The target was a bacterial DNA-binding transcriptional regulator of the MarR family.

Target sequence: MDHRILALTLMEPDQDGVGAQLSFALYGAANRVARLHKPFLRPLGLTFPQYLVILELLKLSPLTVGELGDRLGMETGTLTPLLKRLQTSGMVTRTRDVSDERRVLIDLTARSRDIETDVRAISGKIRTACQLTEAGLADLRRTLEALGHPVVTKQQ

Starting minibinder sequence: NGALYMSDAEIREFLRMVKADNPDLTDDEIEELFRRIKANGQNVVEAGIEAAKFLFMVADLRDD

In silico complex, binder last:
């Protein structure tokens, strides 16, 4: 069986179920992007979701668990086990907020800052590995933004 | 608004496709993913991304 024909058949809309097919295409794209990162993350000892956490903290730290969850689109209950593993590996600290004991602050350690250059370089390595042009990336970003429009402020 | 919704039936079809792509997922994991998609809204974009995030987390917990 020709796997390319099977893949095209799975991607083409032929009946109802456009929503499921589109969701599966988005799922597949996200999964493929994550898998492309593995060879570059493995030497750093990071999984893909751990890498995303470190990228956000490099942009702004410290962050509460809630703030980090908002930036990543993850519930705090989902994020907590990930952060505990990062703490155990020495990549982040988790400390109680002095002003509010119910809040936990997440910050980078010296060890995670020591790999900052390697972490920041991964995006360029991904572009090279998948032969993605700057124009192709910009077009993809515009398409995804159009699908994900916020609904709160657009209706009058 | 531009958002697309899925019915429950469409979510189940989507998850059948995810299961076929990942045969090691258990029925319990599929049911948990169904609950997460429902809780986060039945928007097409969010469902696809939620499934991907779920699999990243499952792989992380399994040391894969």

All structures and binding outcomes described here were predicted by computation, not measured.

In the first step, the binder changes Met6Ser and Ala51Ile lowered predicted potency relative to the starting design, which remained the incumbent. Met6, in a loop, had rested on target Gly19 and Ser23, while Ala51 in helix 3 had grazed target Tyr27. The variant could not be placed reliably, so lost methionine packing and crowding by isoleucine were only possible explanations.

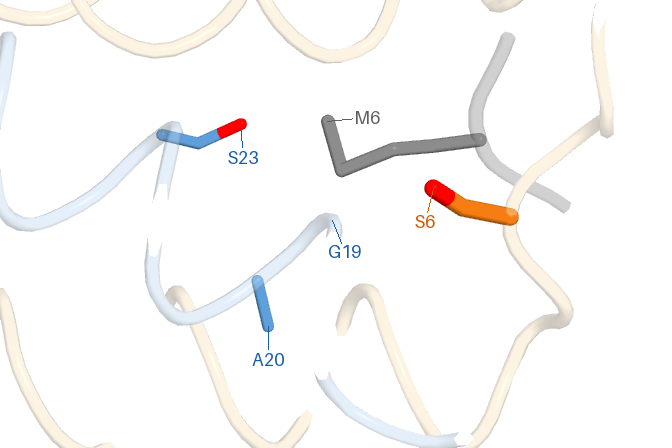
Met6Ser beside target Gly19, Ala20 and Ser23, with the old side chain gray, the new one orange and target residues blue. These views use one predicted model apiece and draw its polar contacts as dashes; the text counts only contacts that most of the models share.

When Gly48Ala and Met57Ile were introduced, predicted binding was about the same, and the incumbent stayed. Within helix 3, Ala48 packed against target Ser23, Leu26 and Tyr27, which glycine had only brushed, while Ile57 kept target Pro49, Met74 and Thr78 but lost Leu82. Gains and losses, here and elsewhere, may have offset each other.

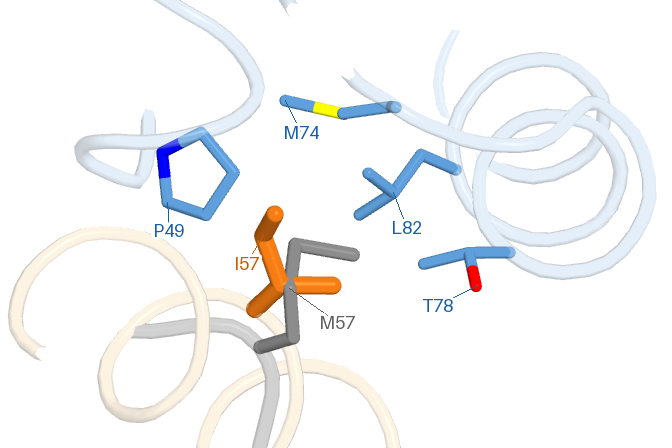
Met57Ile beside target Pro49, Met74, Thr78 and Leu82.

With Phe14Trp and Ala47Ser, the binder was predicted to rank far below the incumbent. Phe14 in helix 1 had lain against target Ala20, Ser23, Phe24 and Tyr27, and Ala47 in helix 3 had skimmed Ser23. No dependable pose emerged; the larger indole may have fitted poorly, or serine may have destabilized its helix.

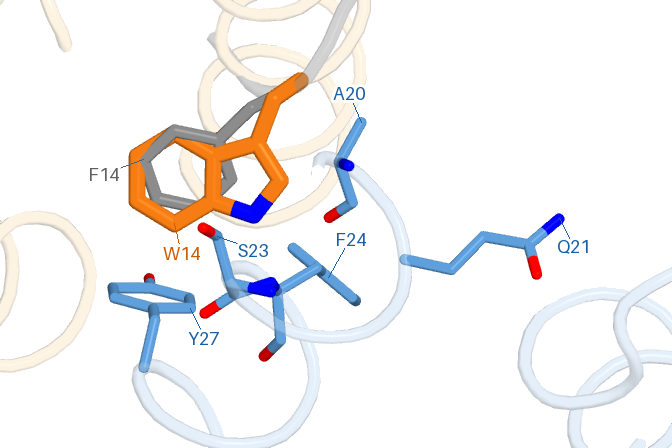
Phe14Trp laid onto the incumbent's pose, near target Ala20, Ser23, Phe24 and Tyr27.

Val44Trp and Phe56Thr, both in helix 3, seemed to strongly disfavor complex formation in the models. Val44 had packed against target Gly19, Leu22 and Ser23, and Phe56 against target Ala34, Phe48 and Pro49. The new binding mode was uncertain, but tryptophan plausibly overfilled one site while threonine left the other's nonpolar surface uncovered.

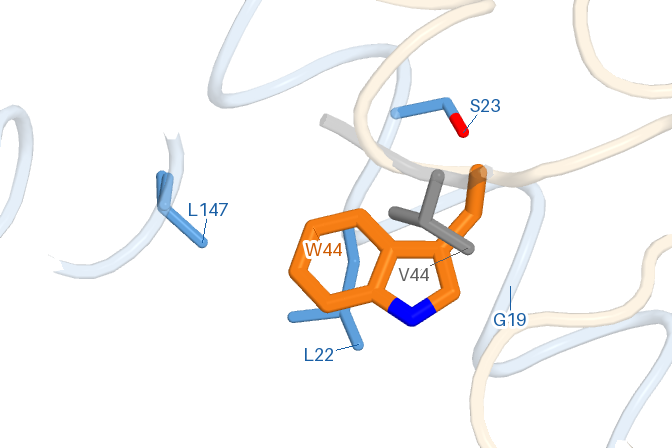
Val44Trp beside target Gly19, Leu22, Ser23 and Leu147.

The computed effect of Asn22Glu and Leu55Val was to strengthen binding, and this variant became the incumbent. Loop residue 22 gave up a hydrogen bond to target Tyr27 and sat loosely near Tyr27, Asn31 and Arg35, where its negative charge may have complemented the arginine. Val55 in helix 3 preserved leucine's packing against target Tyr27. Neither change was tested alone.

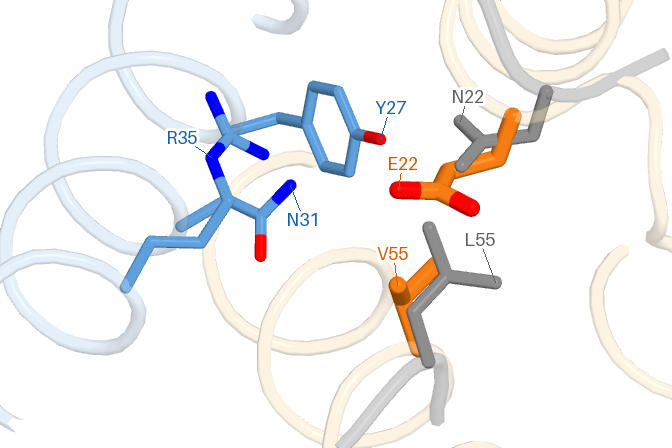
Asn22Glu and Leu55Val beside target Tyr27, Asn31 and Arg35.

Glu10Leu and Val55Glu were evaluated next, and the prediction was highly unfavorable. Binder Glu10 in helix 1 had only brushed target Gly17, Gly19 and Ala20, whereas Val55 had leaned on target Tyr27. The variant lacked a trustworthy pose, although a carboxylate would be expected to suit that aromatic ring less well than valine.

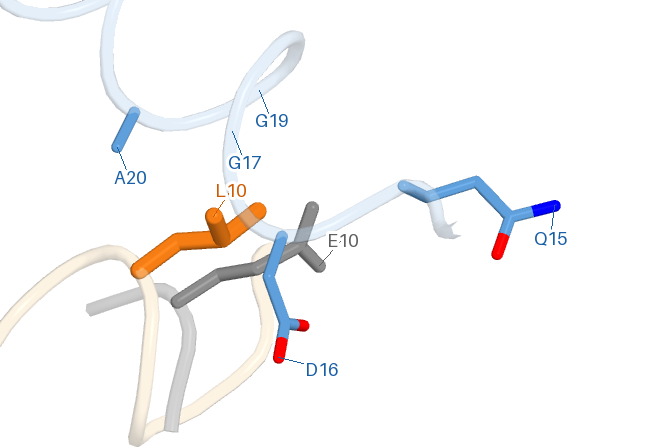
Glu10Leu laid onto the incumbent's pose, near target Gly17, Gly19 and Ala20.

Phe14Ile and Lys53Leu rendered the binder less potent than the incumbent in the prediction. The first removed an aromatic ring from beside target Phe24 and Tyr27; the second removed a helix 3 amine that had hydrogen-bonded to the backbone of target Gly73. Either loss could have mattered, and the new contacts could not be assigned.

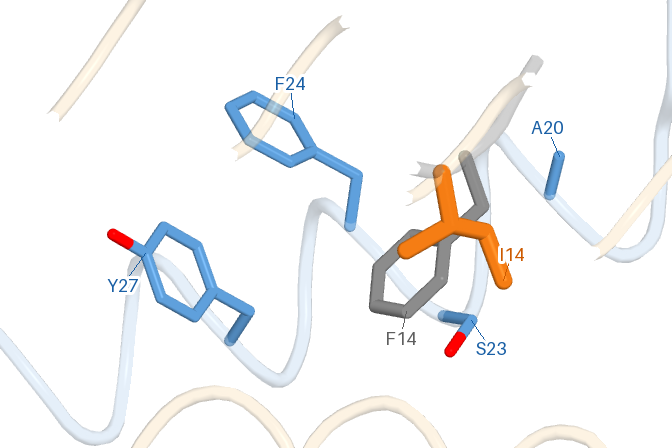
Phe14Ile beside target Ala20, Ser23, Phe24 and Tyr27.

When Gly48Leu and Met57Trp were introduced, the computed verdict was severe impairment. Gly48 had lain close to target Ser23, Leu26 and Tyr27, and flexible Met57 had fitted among target Pro49, Met74, Thr78 and Leu82. Excess bulk at either site was a reasonable inference, though no reliable complex was available to confirm it.

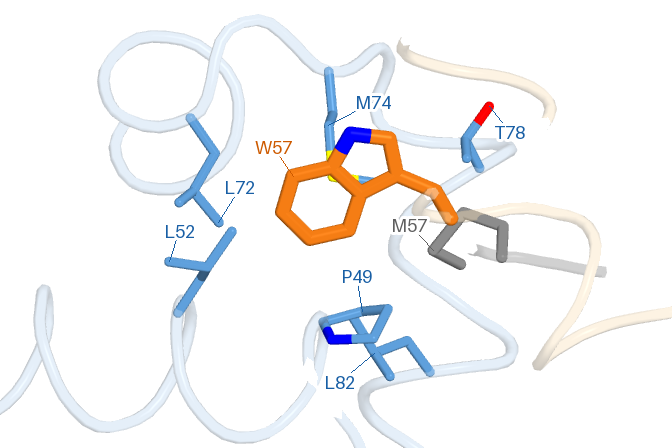
Met57Trp beside target Pro49, Met74, Thr78 and Leu82.

With Met17Ala and Asp21Gly in helix 1, the design ranked below the incumbent in predicted binding. Met17 had covered target Ala20, Gln21 and Phe24, while Asp21 had contacted target Phe24 and hydrogen-bonded to Tyr27. The variant's placement was unresolved; truncation presumably sacrificed these interactions, and glycine may also have loosened the helix.

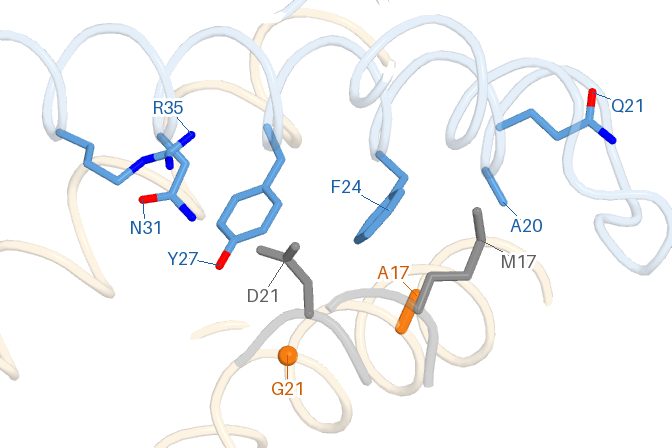
Met17Ala and Asp21Gly beside target Ala20, Gln21, Phe24 and Tyr27.

Relative to the incumbent, Leu4Tyr and Gly48Thr appeared to greatly disfavor the modelled complex. Leu4, in a loop, had scarcely reached target Leu22, and Gly48 had faced target Ser23, Leu26 and Tyr27. No convincing pose was obtained. Together with the alanine and leucine variants, this suggested limited room at position 48, though each carried a second change.

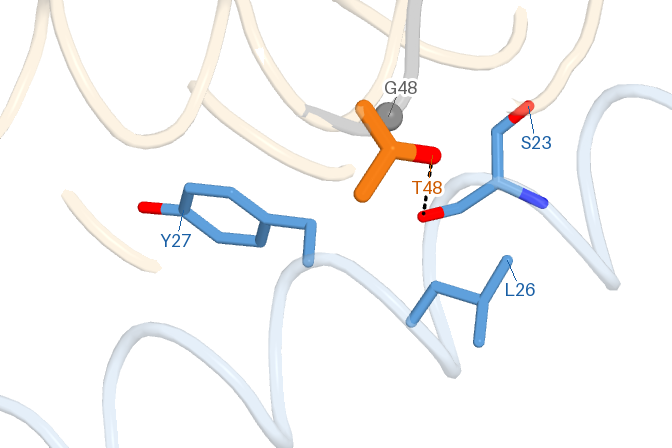
Gly48Thr beside target Ser23, Leu26 and Tyr27.

The predicted effect of Met17Leu and Met57Ile was to leave binding roughly as it was, and neither was kept. Leu17 retained target Phe24 but not Ala20 or Gln21, and Ile57 again lost target Leu82. Binder Glu10 gained a hydrogen bond to the backbone of target Gly19, perhaps compensating for the reduced packing.

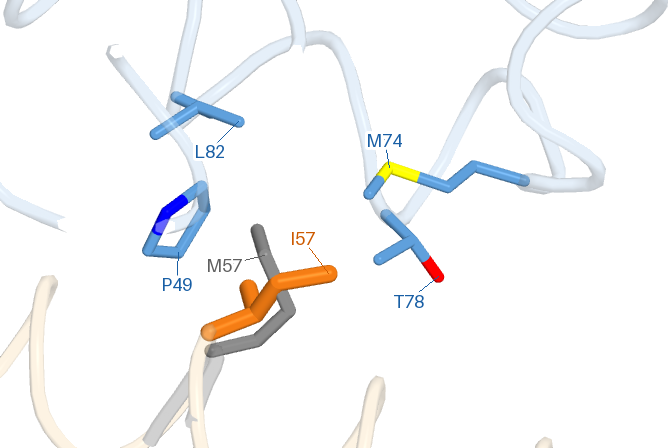
Met57Ile near target Pro49, Met74, Thr78 and Leu82.

Phe56Trp and Asp64Gln were evaluated together, and the prediction was highly favorable, making this variant the incumbent. Phe56 had contacted target Phe48, Pro49 and Met74. Trp56 left Met74 but spanned target Ala30, Ala34, Phe48, Pro49 and Leu52 and hydrogen-bonded to Asn31. Terminal Gln64 stayed against target Arg85 without aspartate's salt bridge, and binder Asp60 gained a hydrogen bond to target Gln50. An indole, with its broad face and NH donor, plausibly suited this nonpolar patch with a polar edge, but its contribution was not isolated.

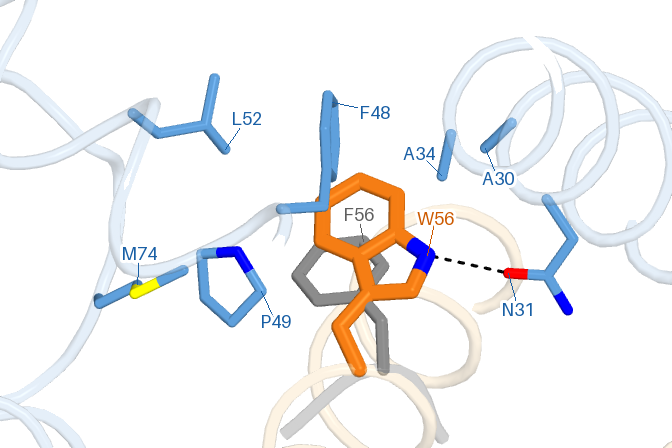
Phe56Trp beside target Ala30, Asn31, Ala34, Phe48, Pro49 and Leu52.

Asn1Trp and Phe14Tyr made the binder less potent than the incumbent, as modelled. Trp1 reached target Leu147, whereas the terminal asparagine had no stable partner, and Tyr14 kept phenylalanine's contacts with target Ala20, Ser23, Phe24 and Tyr27. The contacts did not explain the decline.

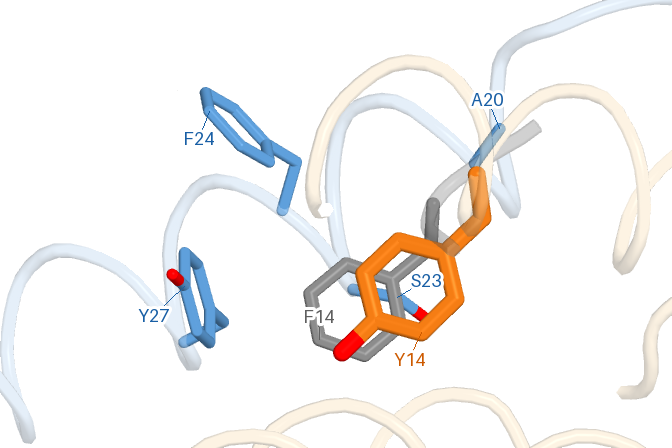
Phe14Tyr beside target Ala20, Ser23, Phe24 and Tyr27.

When Leu4Tyr and Ala52Val were introduced, the predicted verdict was impairment. Residue 4 exchanged glancing contact with target Leu147 and Pro150 for packing against Gly19. Val52 in helix 3 pressed on target Tyr27, Ala30 and Asn31, which alanine had only grazed. Binder Val44 lost its packing against target Ser23, suggesting that added bulk had shifted the fit.

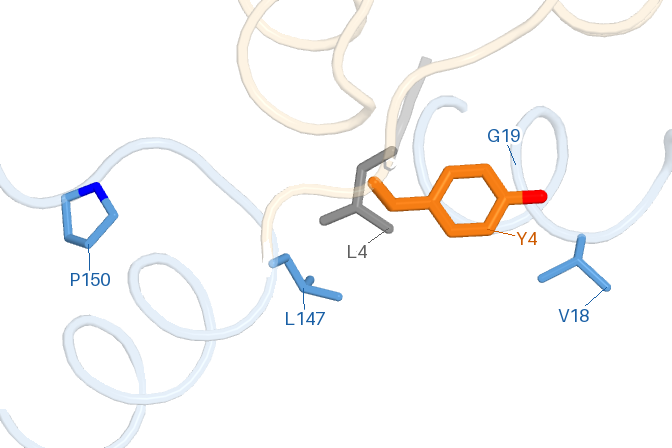
Leu4Tyr beside target Val18, Gly19, Leu147 and Pro150.

With Glu22Ala and Ala52Val, the design was computed to rank below the incumbent. Residue 22 lost its charge and its slight contact with target Asn31, while Val52 again met target Tyr27, Ala30 and Asn31. Both Val52 variants thus fared worse despite closer packing, consistent with crowding but not proof of it.

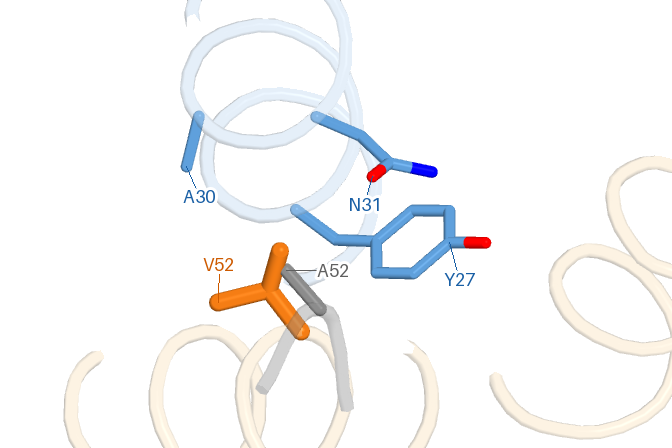
Ala52Val beside target Tyr27, Ala30 and Asn31.

Relative to the incumbent, Leu61Ala and Asp63Glu seemed to favor complex formation in the models, and both were kept. Near the end of helix 3, residue 61 only skimmed target Arg85 and residue 63 target Thr47, both before and after. These marginal contacts did not account for the gain.

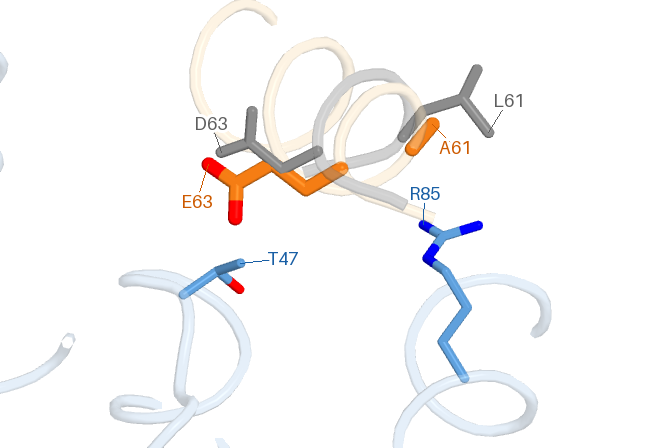
Leu61Ala and Asp63Glu beside target Thr47 and Arg85.

The best design combined Asn22Glu, Leu55Val, Phe56Trp, Leu61Ala, Asp63Glu and Asp64Gln. It had a confidently modelled interface and far better predicted binding than the start.

Final sequence: NGALYMSDAEIREFLRMVKADEPDLTDDEIEELFRRIKANGQNVVEAGIEAAKFVWMVADAREQ

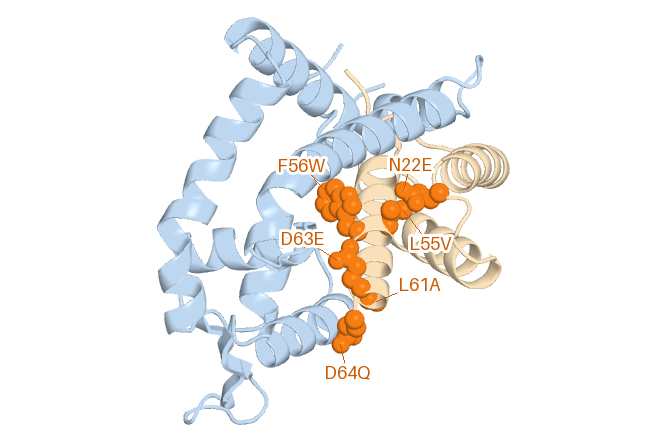
The final complex, with the target pale blue, the binder pale orange and side chains differing from the start as orange spheres.

Overall, the predictions favored largely nonpolar coverage of the target helix bearing Ser23, Phe24 and Tyr27, supplied by binder Met6, Phe14, Met17, Val18, Val44 and Val55. Around target Pro49, they favored tryptophan at binder position 56 and an aliphatic side chain at 57; isoleucine there was tolerated, as were leucine at 17 and alanine at 48. Polar contacts completed the best interface: binder Asp21 and Glu22 formed salt bridges with target Arg35, Asp60 paired with target Arg85, and Lys53 hydrogen-bonded to the target backbone at Leu72 and Gly73.

With the caveat that changes came in pairs, the predictions argued against replacing binder Phe14, truncating Met6, Met17 or Asp21, placing a negative charge at 55 or a small polar residue at 56, and adding large or branched side chains in place of Val44, Gly48, Ala51 or Ala52.